Q: The target is a heavy-metal-associated domain-containing protein from a Chloroflexota bacterium: MAATSTLTRTAPDISCEHCANAITGALTAIDGVAAVSVDVDEKRVDVEYDAAATTDEQIDAVLEEEGYPPLR

The starting nanobody, numbered sequentially along its chain, is: EVQLLESGGGEVQPGGSLRLSCAASGFKLILFESSWYRQAPGKQREWVSTINPEGTPFYAESVKGRFTISRDNAKNTLYLQMSSLRAEDTAVYYCATFTQDSESGRYTVRVAYWGQGTLVTVKP

A: All structures and binding effects described here are computed predictions, not measurements.

Q: What does G105S do in the binder's CDR3 loop?

A: It is expected to give a stronger binder, which becomes the incumbent, the design that further changes build on. Gly105 only grazes the target. Serine hydrogen-bonds to target Asp39, rests against Asp41 and forms a backbone hydrogen bond with Val40. A small hydroxyl side chain seems to suit this acidic patch.

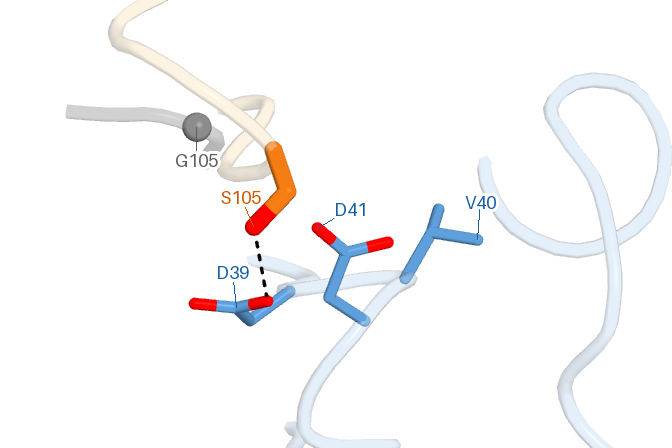
G105S beside target Asp39, Val40 and Asp41, with the old residue gray, the new one orange and the target's residues blue. In every panel, a dashed line is a polar contact in that particular model; the text follows the consensus of the predictions, so the two can differ.

Q: How about S105F with R110Y, both in CDR3?

A: A far weaker binder is expected. The changes remove the hydroxyl that bonds to target Asp39 and the charge that pairs with target Glu48. Either loss could matter, but the variant cannot be placed reliably on the target, so its new contacts are unknown.

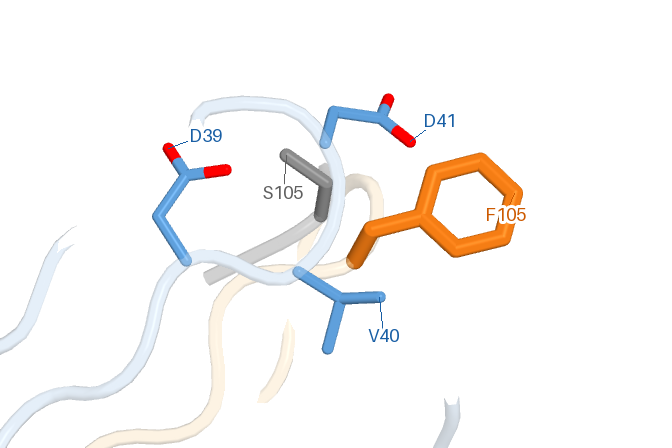
S105F with target Asp39, Val40 and Asp41.

Q: And Y107L with V109Y, in the same loop?

A: This variant is expected to be a much weaker binder. Both positions keep their backbone bonds to the target strand at Val38 and Val36. Leu107 loses the packing on target Thr24, while Tyr109 retains its own and adds a hydrogen bond to Asn21. Elsewhere, binder Trp47 and Phe58 lose target Ala22 and His18, suggesting that the bulkier residue at 109 disturbs the fit along the helix.

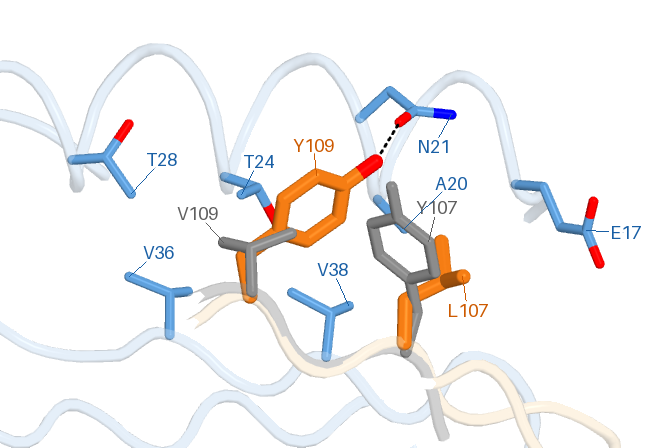
V109Y and Y107L with target Asn21, Thr24, Val36 and Val38.

Q: What comes of F58L in CDR2 with R106A in CDR3?

A: The pair is expected to make a far weaker binder. In the incumbent, Phe58 lies against target His18 and Asn21, and Arg106 forms a salt bridge with target Asp46, despite the like charge of Arg44 nearby. No dependable arrangement emerges for the variant, and the effects of losing the ring and the charge cannot be separated.

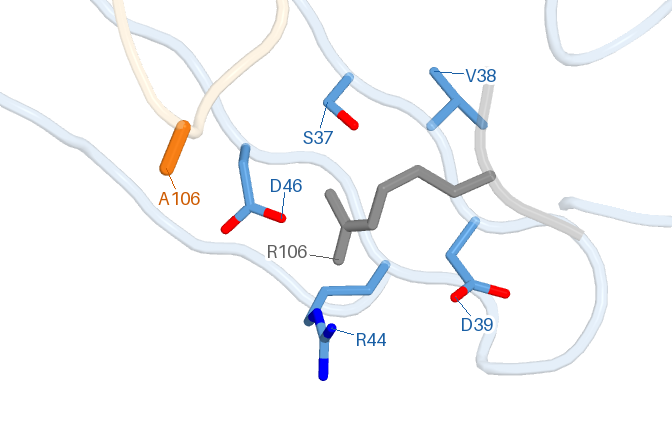
R106A, laid onto the earlier design's pose, with target Asp39, Arg44 and Asp46.

Q: What if CDR3 takes F98Q and T108Y?

A: That is expected to be a much weaker binder. Gln98 gives up phenylalanine's packing on target Thr28, and the binder's framework Tyr37 stops packing there too. Tyr108 touches target Ala35 and Ser37 but lacks threonine's hydrogen bond to Ser37. Contacts gained elsewhere apparently do not compensate.

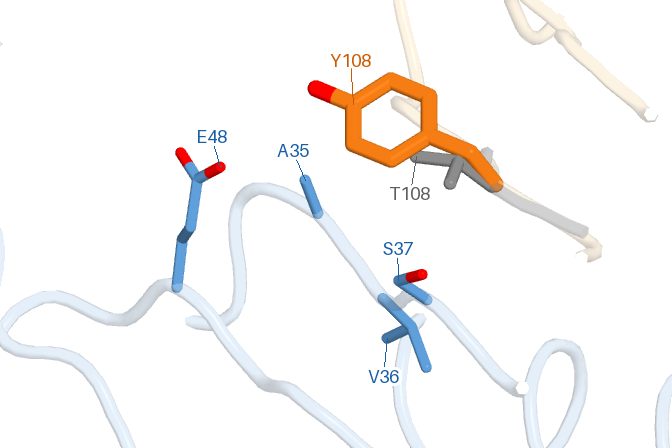
T108Y with target Ala35, Val36, Ser37 and Glu48.

Q: What does F58Y do alone?

A: Predicted binding is about the same, so the incumbent stays. Tyrosine keeps the contact with target Asn21 but not His18, and binder Arg106 loses its salt bridge to Asp46. The contacts do not explain why these losses cost so little.

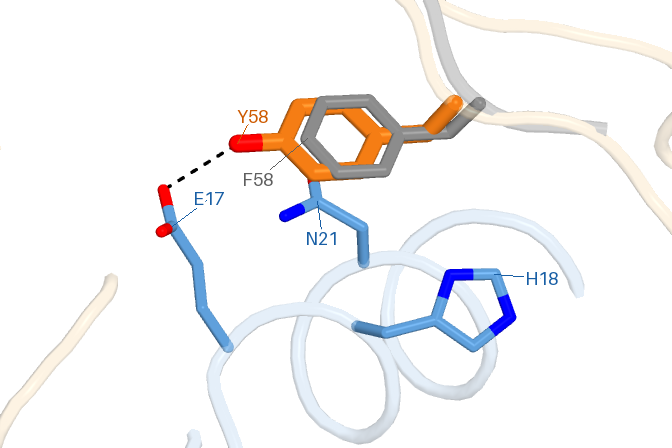
F58Y with target Glu17, His18 and Asn21.

Q: How does a trial of S102K with Y107L, both in CDR3, fare?

A: It is expected to yield a stronger binder, and both changes join the incumbent. Ser102 has no lasting target contact, whereas lysine reaches target Glu17 to form a salt bridge. Leu107 keeps the backbone bond to target Val38 and lies against Ala20 instead of Thr24. The new charge pair is a plausible contributor, though the trial does not isolate it.

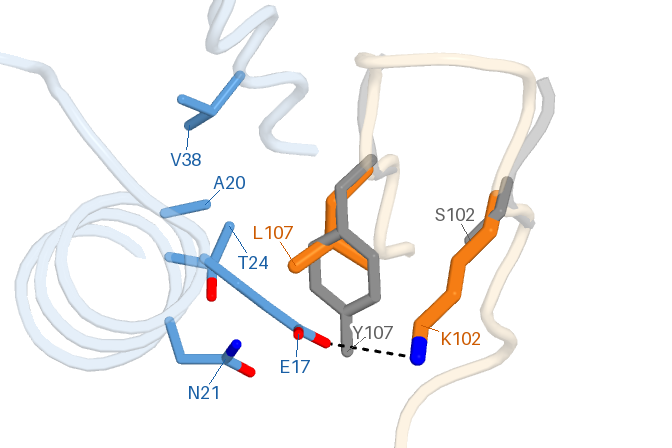
Y107L and S102K with target Glu17, Ala20, Thr24 and Val38.

Q: What does F58Y do on this new incumbent?

A: It is expected to bind about equally well, and Phe58 stays. Both rings rest on target His18 and Asn21, although tyrosine drops the contact with Glu17.

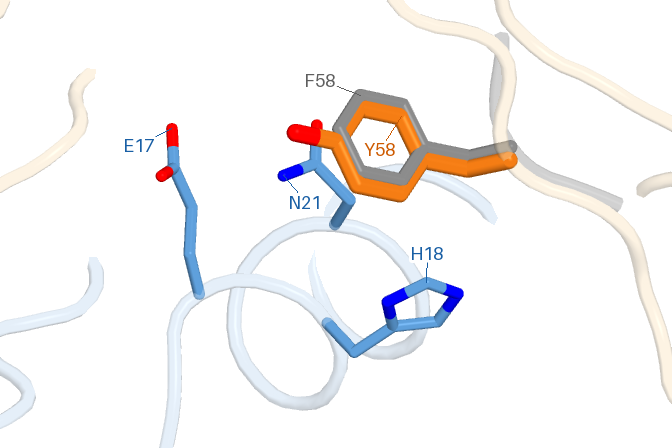
F58Y beside target Glu17, His18 and Asn21.

Q: And F58T together with R106K?

A: The expectation is a far weaker binder. Thr58 loses the ring's hold on target Glu17, His18 and Asn21, and binder Tyr37 and Trp47 also lose helix packing. Lys106 still touches target Asp39, but lacks arginine's salt bridges to Asp39 and Asp46 and its hydrogen bond to Ser37. Arginine's broad charged group may span partners that lysine cannot, though either change could be responsible.

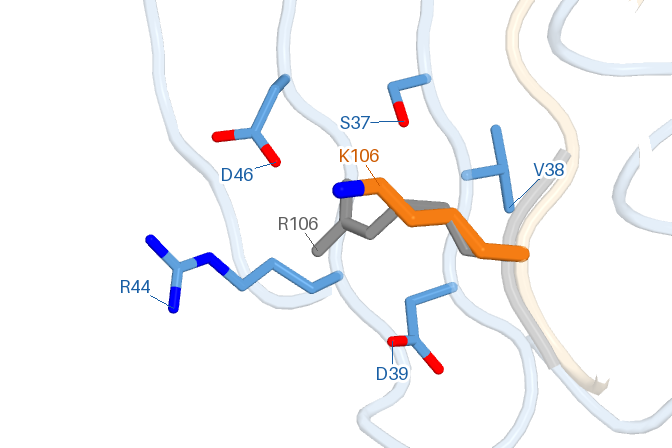
R106K with target Ser37, Asp39, Arg44 and Asp46.

Q: What about V111L, further along CDR3?

A: This single change is expected to make a much weaker binder. The backbone bond to target Ala34 survives, but the side chain leaves Ala34 for Thr28. Valine is short, branches near the backbone and favors strands, which may fit this spot better than leucine's longer reach.

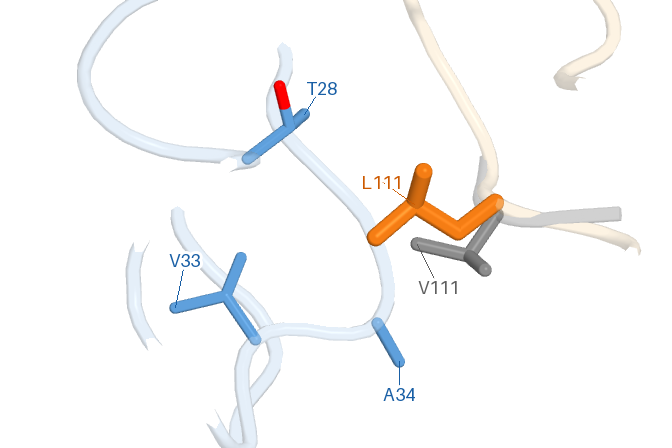
V111L with target Thr28, Val33 and Ala34.

Q: How do V109I and R110K turn out?

A: Together they are expected to give a weaker binder. Ile109 keeps valine's contacts with target Thr24 and Val36. Lys110 still lies on target Ala35 but loses the salt bridge to Glu48, and binder Tyr37 no longer packs against Thr28. The missing bridge is one possible cause, and isoleucine's extra bulk is another.

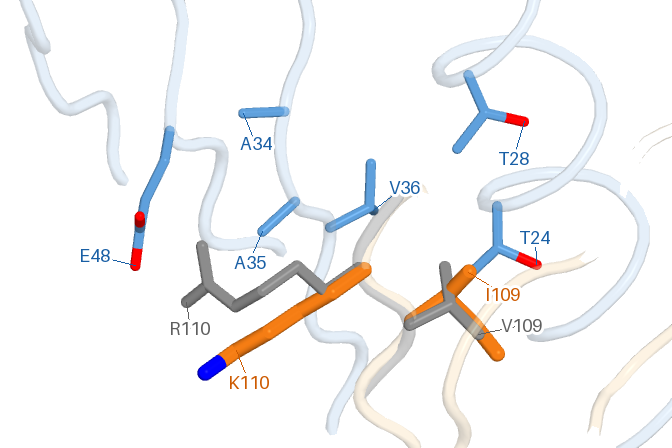
V109I and R110K with target Thr24, Ala35, Val36 and Glu48.

Q: What happens with T108W and R110V?

A: A far weaker binder is expected. Trp108 touches target Ser37 without threonine's hydrogen bond. Val110 only brushes target Ala34 and Ala35 and cannot pair with Glu48, while binder Tyr37 loses its packing on Thr28. This face of the target's sheet seems to prefer polar partners to hydrophobic ones.

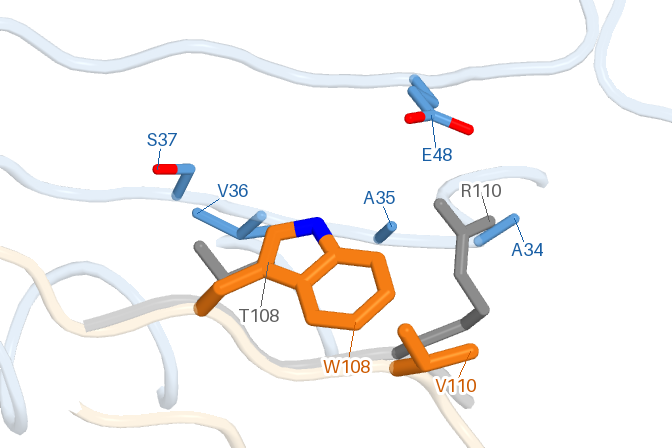
T108W and R110V with target Ala35, Ser37 and Glu48.

Q: What about P53I and T56S in CDR2?

A: The result is expected to be a stronger binder, and both changes are carried forward. Neither position holds a steady contact with the target before or after, so the contacts do not explain the gain. An effect on the loop's shape is possible.

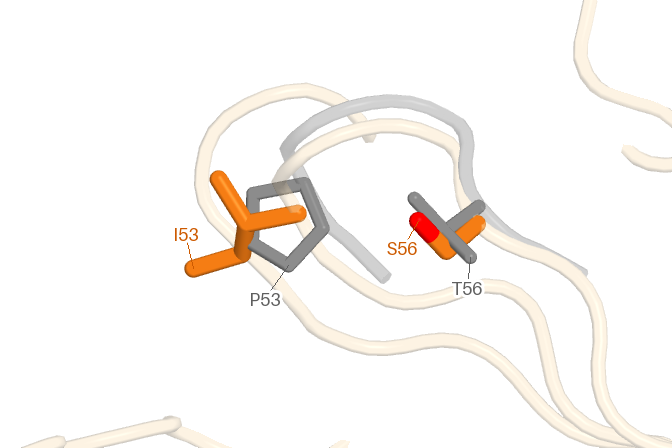
P53I and T56S, with no target residue close enough to be drawn.

Q: How does T108S compare with that incumbent?

A: It is expected to be neither a stronger nor a weaker binder, and Thr108 stays. Serine preserves both the hydrogen bond and the packing at target Ser37, while binder Leu107 picks up Asn21 and Thr24. The hydroxyl appears to matter more than threonine's methyl group.

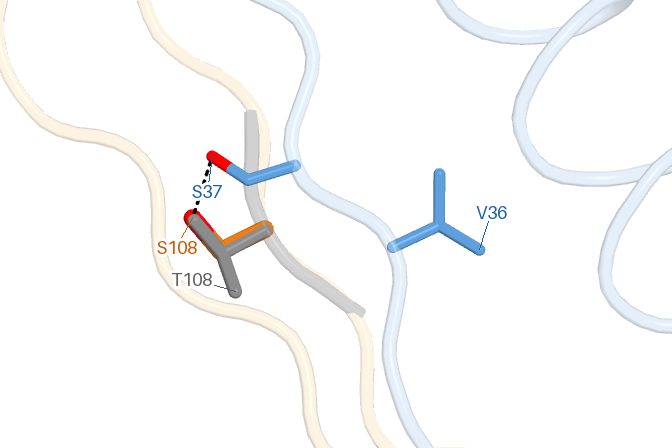
T108S with target Val36 and Ser37.

Q: And F58Y, now that CDR2 has changed?

A: Expected binding is essentially unchanged, so it is not kept. Tyrosine rests on target His18 and Asn21 and replaces the packing on Glu17 with a hydrogen bond. Either aromatic ring seems to serve on this helix.

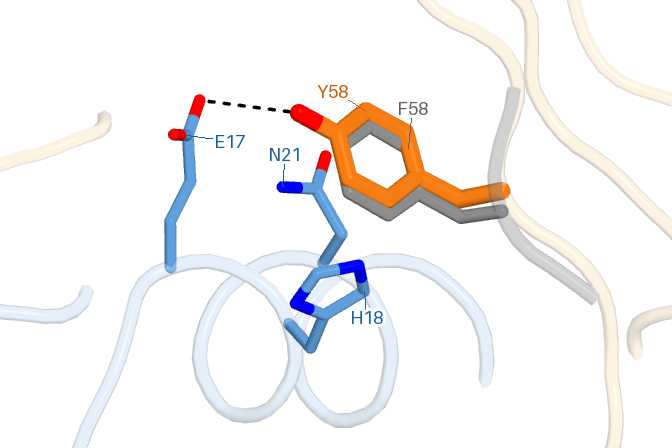
F58Y near target Glu17, His18 and Asn21.

Q: What follows from L107Y with V111F?

A: That design is expected to be a weaker binder. Tyr107 keeps target Ala20, adds Thr24 and hydrogen-bonds to Asn21. Phe111 keeps its backbone bond to target Ala34 but loses valine's packing there. This echoes V111L and suggests a poor fit at 111, though tyrosine may share the blame despite its added contacts.

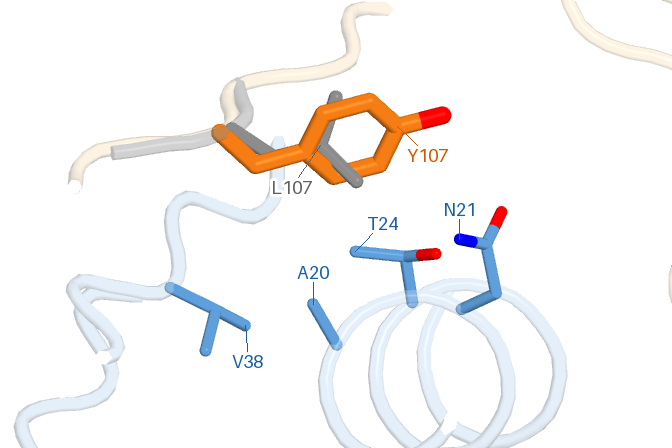
L107Y with target Ala20, Asn21, Thr24 and Val38.

Q: What does L107V do?

A: A weaker binder is expected here. The backbone bond to target Val38 remains, but the contact with Ala20 disappears. Valine is probably too short to reach the helix from this position.

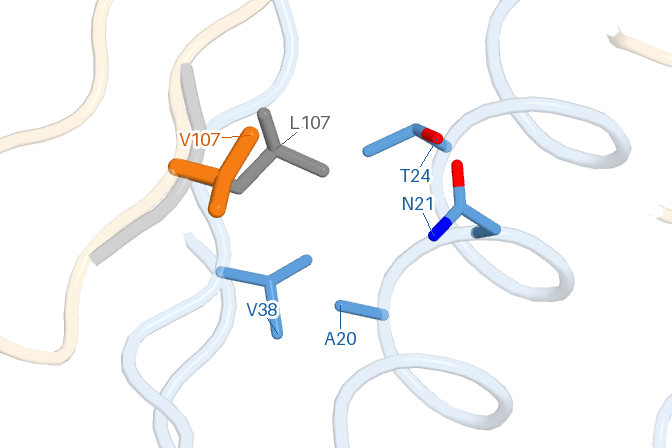
L107V with target Ala20, Asn21, Thr24 and Val38.

Q: And S105T?

A: It is expected to be a comparable binder, and Ser105 stays. Threonine keeps the bonds to target Asp39 and Val40, adds packing on Val40, and bonds to the backbone of Asp41 instead of its side chain. Both small hydroxyl residues appear to fit.

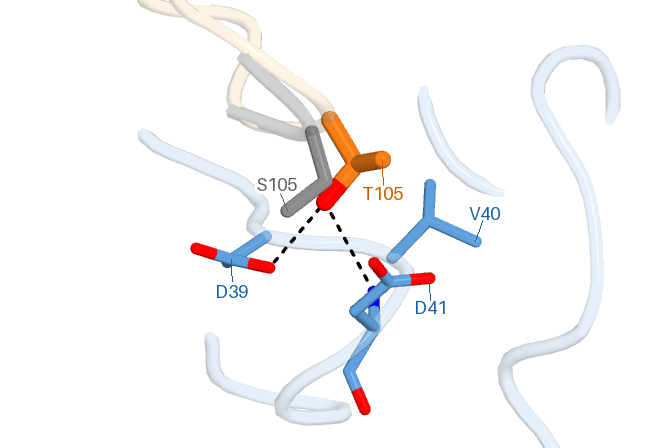
S105T with target Asp39, Val40 and Asp41.

Q: Which design is best overall?

A: The incumbent carrying P53I, T56S, S102K, G105S and Y107L is expected to be a far stronger binder than the start, and its interface is predicted with confidence: EVQLLESGGGEVQPGGSLRLSCAASGFKLILFESSWYRQAPGKQREWVSTINIEGSPFYAESVKGRFTISRDNAKNTLYLQMSSLRAEDTAVYYCATFTQDKESSRLTVRVAYWGQGTLVTVKP

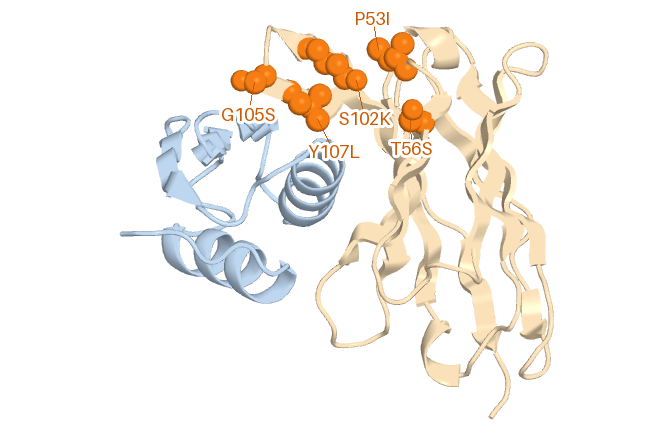
The whole final complex, with the target pale blue, the binder pale orange and side chains that differ from the start as orange spheres.

Q: What does this target want from a binder?

A: The predictions favor a CDR3 that runs along the target's strand, with binder positions 105, 107, 109 and 111 making backbone bonds to Val40, Val38, Val36 and Ala34. Its side chains do best as small hydroxyl residues at 105 and 108, leucine at 107 and compact valines at 109 and 111. Positive charges meet the target's acids: binder Lys102 pairs with Glu17, Arg106 with Asp39 and Asp46, and Arg110 with Glu48.

Against the target's helix, they favor phenylalanine or tyrosine at binder position 58, alongside the aromatic Tyr37, Trp47 and Phe98. Ile53 and Ser56 help as a pair without steady target contact. The clearest things to avoid are enlarging Val111 and shortening Leu107. Paired changes also argue, less directly, against large rings at 105, 108 or 109, removing the rings at 58 or 98, and replacing either arginine, even with lysine.